Mutations in a minibinder against a Bacillaceae DUF5082 protein

The starting design was an 89-residue minibinder, modelled with two helices and their connecting loop lying across a helical face of its target, a DUF5082 domain-containing protein from Bacillaceae.

Target sequence: MDYYALLSGLIGTIIGGLITWLNTRYSLNKQFKLQAQREELKELKDERIALNSVKKEINHNLIQLGATKKIMDVEKMEYINYKASNQNNNLKMDKWNKHSDIIESMDDFPLTTLQALYVNLSFEISNQMTDKKRTIKGIDQCLKASKDIEEYLKVYHPRQ

Starting binder sequence: VSLREEFREFLEKVLEDYKEEFKKYDIEFTEEDMEDFFRIYGNIFISLMYQRLKSSSGGDSEEPERKRQKMERWRDELMEEFLRLFRRR

Modelled complex:
Amino acid sequence: MDYYALLSGLIGTIIGGLITWLNTRYSLNKQFKLQAQREELKELKDERIALNSVKKEINHNLIQLGATKKIMDVEKMEYINYKASNQNNNLKMDKWNKHSDIIESMDDFPLTTLQALYVNLSFEISNQMTDKKRTIKGIDQCLKASKDIEEYLKVYHPRQ
Amino acid sequence: VSLREEFREFLEKVLEDYKEEFKKYDIEFTEEDMEDFFRIYGNIFISLMYQRLKSSSGGDSEEPERKRQKMERWRDELMEEFLRLFRRR
Repeated sequence: MDYYALLSGLIGTIIGGLITWLNTRYSLNKQFKLQAQREELKELKDERIALNSVKKEINHNLIQLGATKKIMDVEKMEYINYKASNQNNNLKMDKWNKHSDIIESMDDFPLTTLQALYVNLSFEISNQMTDKKRTIKGIDQCLKASKDIEEYLKVYHPRQ
Repeated sequence: VSLREEFREFLEKVLEDYKEEFKKYDIEFTEEDMEDFFRIYGNIFISLMYQRLKSSSGGDSEEPERKRQKMERWRDELMEEFLRLFRRR
């Protein structure tokens, strides 16, 4: 048995083991960074889904509030009782109720108008009545809240 | 001017107001918004016309219900027409 061949094999094994260990540490660190990036992208995707879903609901509620205002204008009413008038109250809160935890957790989203809107819609749905002043305020809140979502989503796109 | 044309003109005028308001606020007006518009505003027009027809007929005629069903068909036909035009943009 050649001493130089045996010694060269031992040194190669030690060096190979060190290289393998260093490559393993590098690969694991890279995997952790990639996983963190995937989790951030999933969170951003979930926020986008929540905002788009609530925006669609806001647009629906805007159309309904506009229709309610039109009825009060044509019939010269200062208030409307949906149950007594046999009118439809098609206001919805399902998407807000589903997604509000995600949206309210966002650090840089302007929540004030959106939260105030759904508080007002909750009262209208519960009471089954409204007046012209509340309806006009709700229309303005829907327009501003929908604009706030659109503007946020525009800024959000450049991070991709 | 026929009732169908009055219905169409009502929906067109209000729809243009909504499109202008959405554009003013830089809000996208979608196909789902179009469907909501036709159902909500279409049903308002139909309900008002039905109550008017029912009151003048004394409530024992089938004419108000026949007209209501006709207007519901017009609402759906107009909605499909406007969606087709919207999709070509």

From the binder's first helix, Y18 rested on target I63 and hydrogen-bonded to its backbone, F22 lay against target N59 and L62, and E21 and Y25 met target L143. In the loop, D26 formed a salt bridge with target K154, I27 sat on target L143 and S146, and E28 made a backbone hydrogen bond to target E150. From the second helix, D33 and D36 hydrogen-bonded to target N59 and H60, respectively, while I40, Y41 and I44 covered the target from I63 to I71.

All structures and binding outcomes here were predicted, and none was measured. Each candidate was made from, and compared with, the best design up to that point, called the parent sequence.

1. I27M, in the binder's loop, ranked worse than the parent sequence. Isoleucine had lain against target L143 and S146, whereas methionine reached only S146, and binder E28 lost its backbone hydrogen bond to target E150. The branched side chain probably steadied the loop better than a long, flexible one.

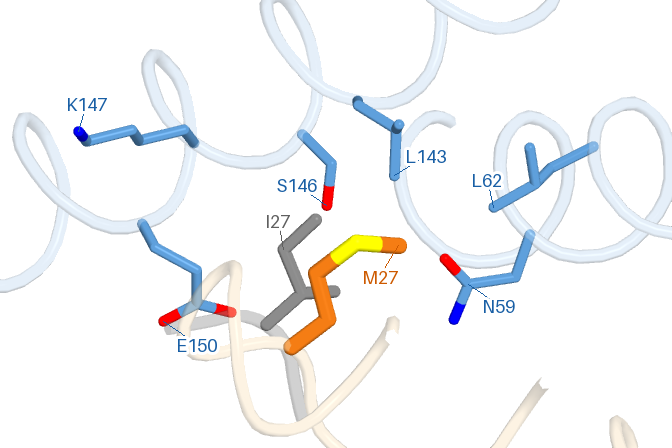
I27M near target L143, S146 and E150, with the old side chain in gray, the new one in orange and target residues in blue. Only one of the repeated predictions is pictured each time, with dashes for its possible hydrogen bonds; the text counts only contacts that most of the models share.

2. F10R/D36L was strongly disfavored by the calculation. The binder could no longer be placed reliably on the target. F10, in the first helix, had only grazed target K70, while D36, in the second, had made a hydrogen bond to target H60 that leucine could not supply. That loss was a plausible cause, though the two mutations were not separated.

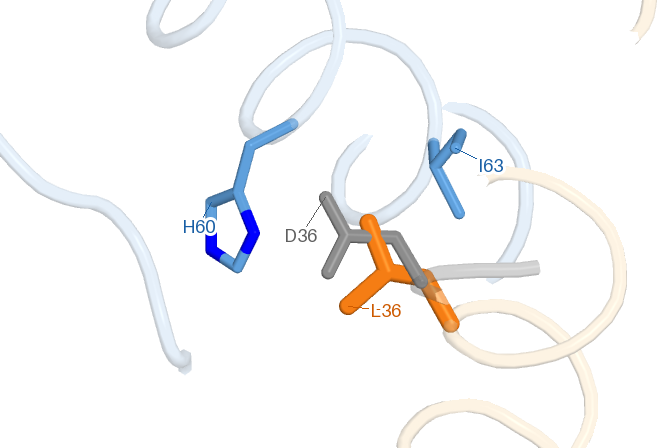
D36L beside target H60 and I63.

3. With F10I/Y18F, the modelled interaction got much weaker, and no dependable binding arrangement emerged. Phenylalanine lacked the hydroxyl through which binder Y18 presumably bonded to the backbone of target I63. Shrinking F10, which hardly met the target, might also have disturbed the binder's own core, so neither mutation could be singled out.

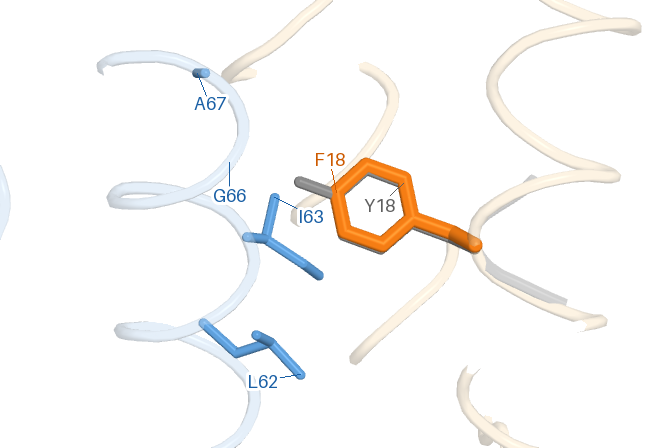
Y18F with target L62, I63, G66 and A67.

4. Y18H/Y25E left the ranking about the same, and the parent sequence was kept. In the first helix, histidine still leaned on target I63 without the backbone hydrogen bond, and glutamate still met target L143. That bond therefore looked dispensable in this combination, although a gain at one position could have hidden a loss at the other.

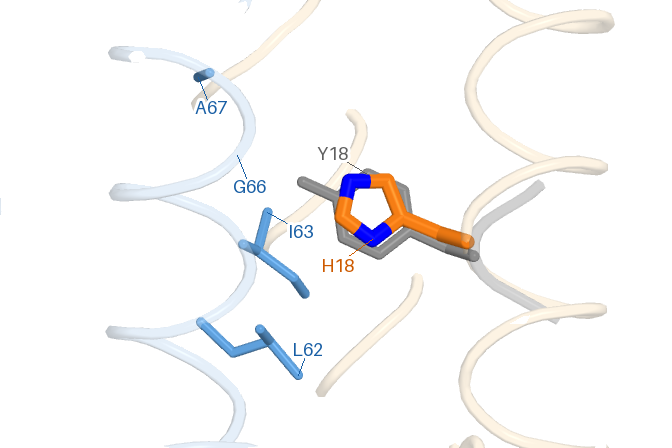
Y18H with target L62, I63, G66 and A67.

5. Y41K was predicted to diminish binding. The tyrosine, in the second helix, had spanned target I63, A67 and K70 and hydrogen-bonded to the backbone of G66 and A67. Lysine instead bonded to target Q64 and lay along Q64, A67 and I71, with the binder docked differently. The broad ring and its polar tip seemed to help fix the original orientation.

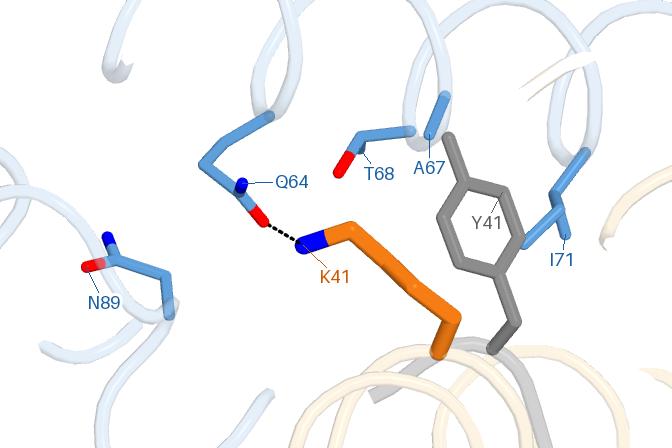
Y41K near target Q64, A67 and I71, with the old binder laid onto the new pose.

6. The calculation disfavored Y18S/Y25R. Serine was apparently too short to reach target I63, giving up both the nonpolar contact and the hydrogen bond of binder Y18. Arginine still touched target L143 but brought a positive charge toward target K144 and K147. Either mutation could have been costly.

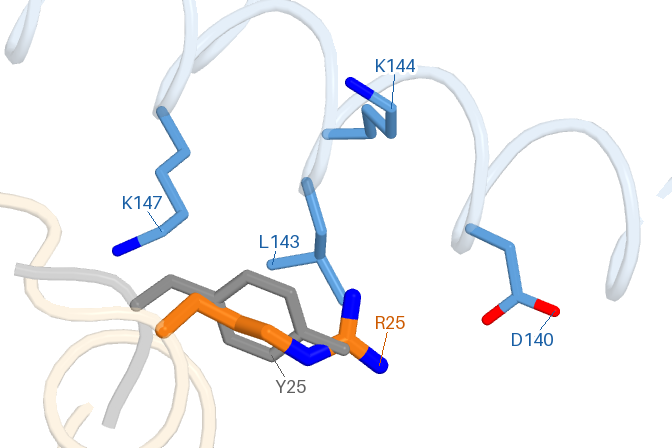
Y25R among target D140, L143, K144 and K147.

7. D36K ranked far worse, leaving the binder without a credible placement. Made alone, this mutation showed how sensitive the position was. A short carboxylate that hydrogen-bonded to target H60 had become a long, positive side chain, probably a poor partner for the histidine and an unwelcome neighbor for target K56.

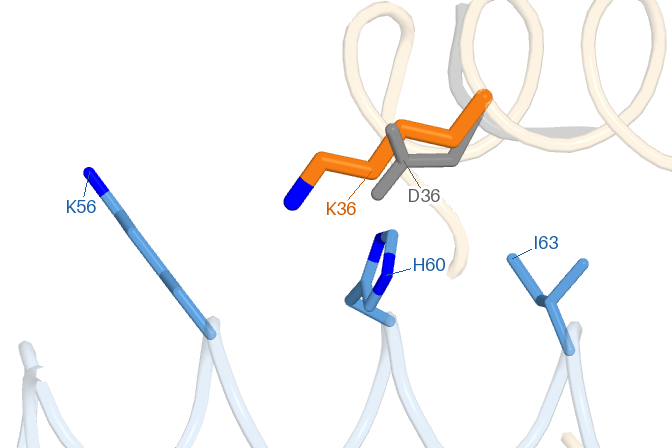
D36K near target K56, H60 and I63.

8. Y25R on its own made the modelled interaction weaker. Arginine kept the contact with target L143, but binder I27 came away from that leucine, and binder D33 lost its hold on target N59, hydrogen bond included. Repulsion from target K144 and K147 may have shifted the binder enough to loosen these other contacts.

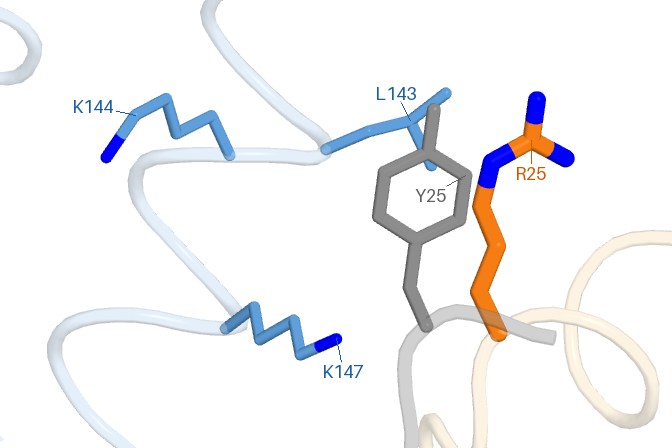
Y25R beside target L143, K144 and K147.

9. Y25N was predicted to boost binding, and this candidate became the parent sequence. Asparagine met target L143 as tyrosine had, while the salt bridge between binder D26 and target K154 disappeared. The contacts did not explain the gain, though a small, neutral side chain may have fitted more easily beside the target's lysines.

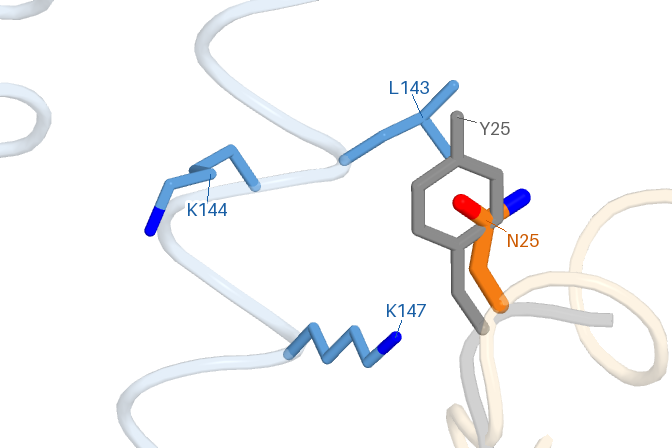
Y25N beside target L143, K144 and K147.

10. V14L/S47V ranked worse than the new parent sequence. Leucine, in the first helix, only skimmed target K70, as valine had. In the second helix, V47 brushed target N86 and Q87, where serine had made no lasting contact. Binder Y18 also lost its hydrogen bond to the backbone of target I63, so the added bulk may have nudged the helices while gaining little surface.

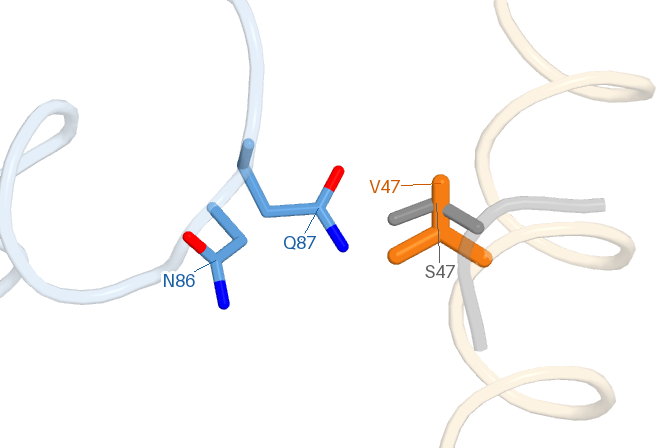
S47V near target N86 and Q87.

11. N25F/I27R was predicted to diminish binding sharply, and the binder's position became uncertain. N25 had touched target L143, and I27 had nestled against target L143, S146 and K147. Arginine would have put a positive charge into that partly nonpolar site beside a lysine, and phenylalanine restored a large ring at binder position 25. Their separate effects were unknown.

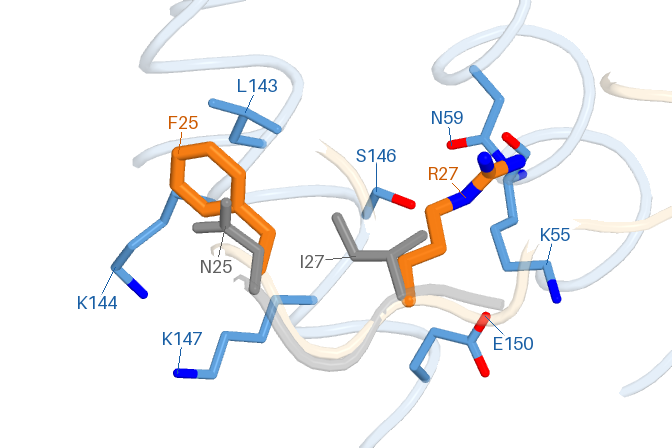
N25F/I27R near target L143, S146 and K147, with the variant laid onto the earlier design's pose.

12. The modelled interaction got far weaker with E32V/D36I, which yielded no trustworthy complex. In the parent sequence, binder E32 formed a salt bridge with target K56, and D36, one helical turn along, hydrogen-bonded to target H60. Nonpolar side chains could make neither bond, and two beta-branched residues may also have destabilized the second helix.

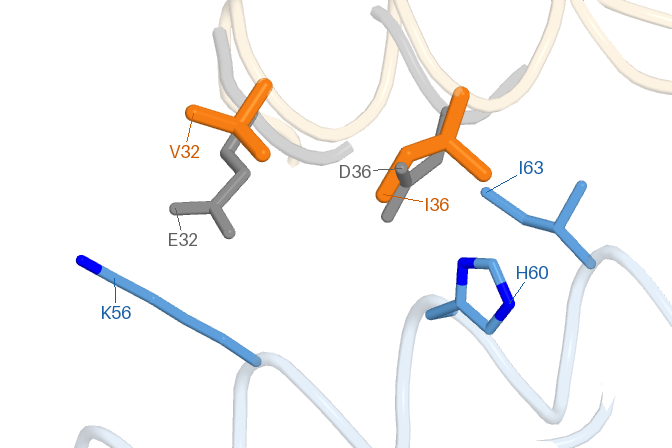
E32V/D36I near target K56, H60 and I63.

13. E20D made no real difference to the ranking and was not carried forward. Neither acid at this position in the first helix made steady contact with the target, so shortening the side chain while keeping its charge presumably went unnoticed at the interface.

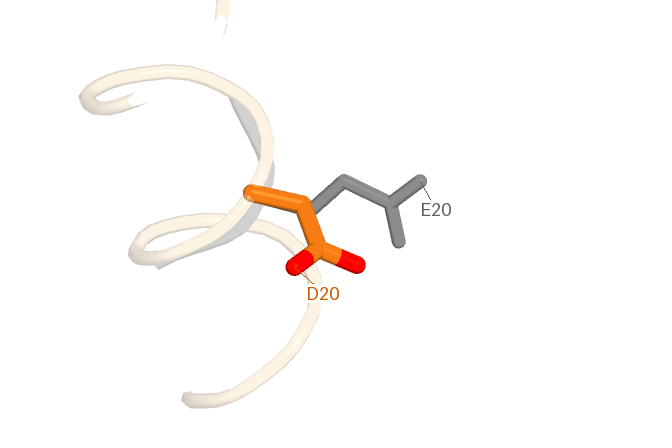
E20D, with no target residue close enough to be drawn.

14. S47N likewise ranked about level with the parent sequence, which stayed in place. Asparagine reached a little farther than serine and just met target N86 and Q87. A polar residue appeared to be tolerated at this edge, but so light a touch brought no evident benefit.

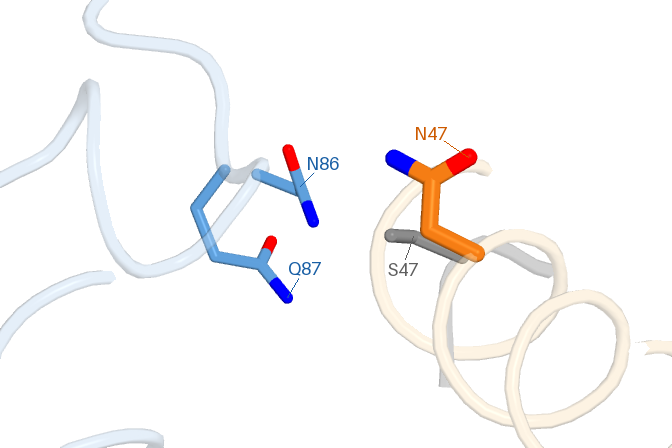
S47N near target N86 and Q87.

15. E28Y was heavily disfavored by the calculation. Tyrosine removed the close approach of two negative charges, binder E28 and target E150, and lay against E150 instead, but the backbone hydrogen bond to that residue was lost. The ring may have moved the loop's main chain, at a cost greater than any relief from repulsion.

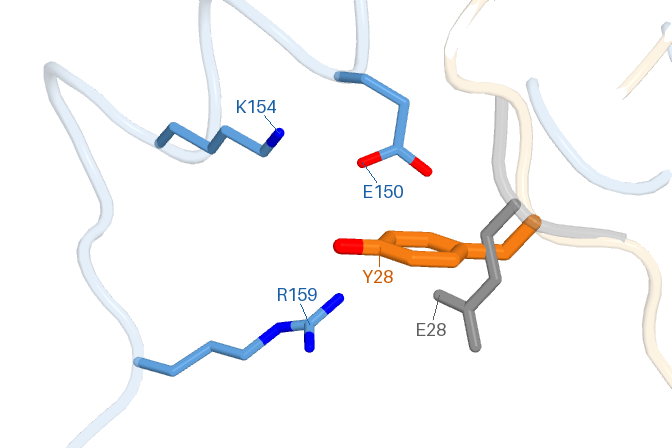
E28Y with target E150, K154 and R159.

16. E32L/D36I ranked far below the parent sequence, again without a reliable placement. The binder lost the side chains that bonded to target K56 and H60. Leucine suits a helix better than valine, yet the outcome matched E32V/D36I, which pointed toward the missing polar groups or the shared D36I mutation.

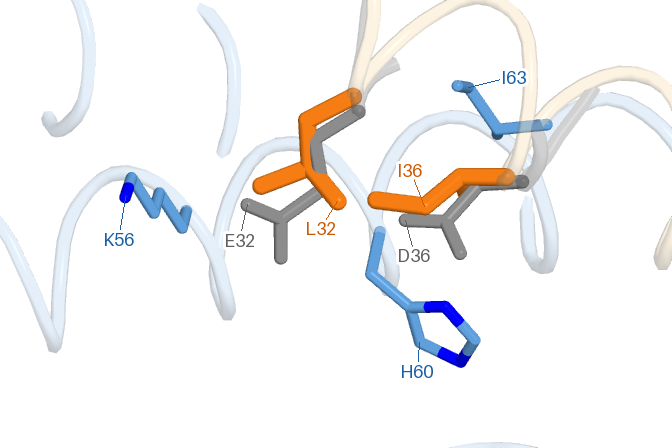
E32L/D36I near target K56, H60 and I63, with the variant laid onto the earlier design's pose.

17. D26G/I44L was predicted to boost binding greatly, and both mutations were kept. In the loop, aspartate had only grazed target K147 and E150, and glycine similarly grazed E150 and K154. In the second helix, leucine retained isoleucine's contacts with target A67 and I71 and added K70. Glycine may have eased the turn and removed an acid near E150, while leucine may have filled its site better, but neither was tested alone.

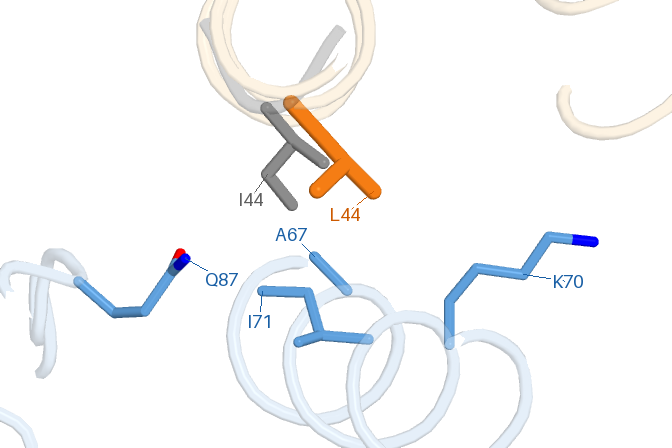
I44L with target A67, K70, I71 and Q87.

The best design overall was Y25N/D26G/I44L, which ranked far better than the start and had a confidently predicted interface.

Final binder sequence: VSLREEFREFLEKVLEDYKEEFKKNGIEFTEEDMEDFFRIYGNLFISLMYQRLKSSSGGDSEEPERKRQKMERWRDELMEEFLRLFRRR

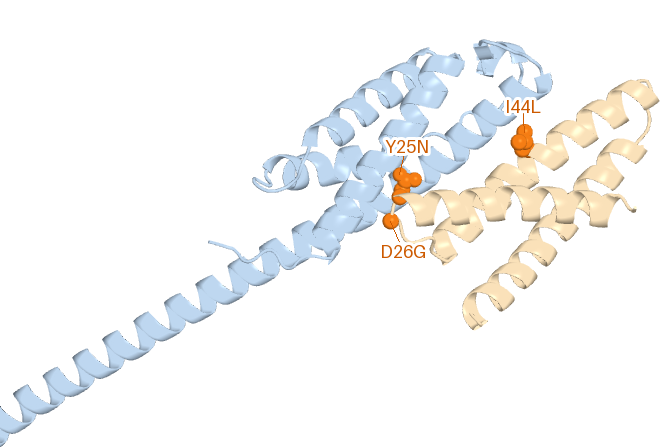
The whole final complex, with the target in pale blue, the binder in pale orange and the side chains that differ from the start as orange spheres.

For this target, the predictions favored a binder that was polar opposite target K56, N59 and H60 and largely nonpolar along target L62 to I71. Binder E32, D33 and D36 served the polar patch, and every candidate that replaced D36 with a nonpolar or positive residue fared far worse. Binder F22, I40, Y41 and L44 covered the nonpolar stretch, with tyrosine preferred over lysine at 41. Binder position 18 appeared to need a ring able to reach target I63. F22, D33 and I40 were never varied, so their roles rested on contacts alone.

Near target L143 and E150, the predictions favored a small, neutral asparagine at binder position 25, a branched hydrophobic residue at 27, and glutamate over tyrosine at 28, with its backbone hydrogen bond intact. Glycine at 26 and leucine at 44 were favored as a pair, while conservative changes at 20 and 47 offered nothing. The things to avoid were positive charge at binder positions 25, 36 and 41, and loop mutations that broke the backbone bond to target E150.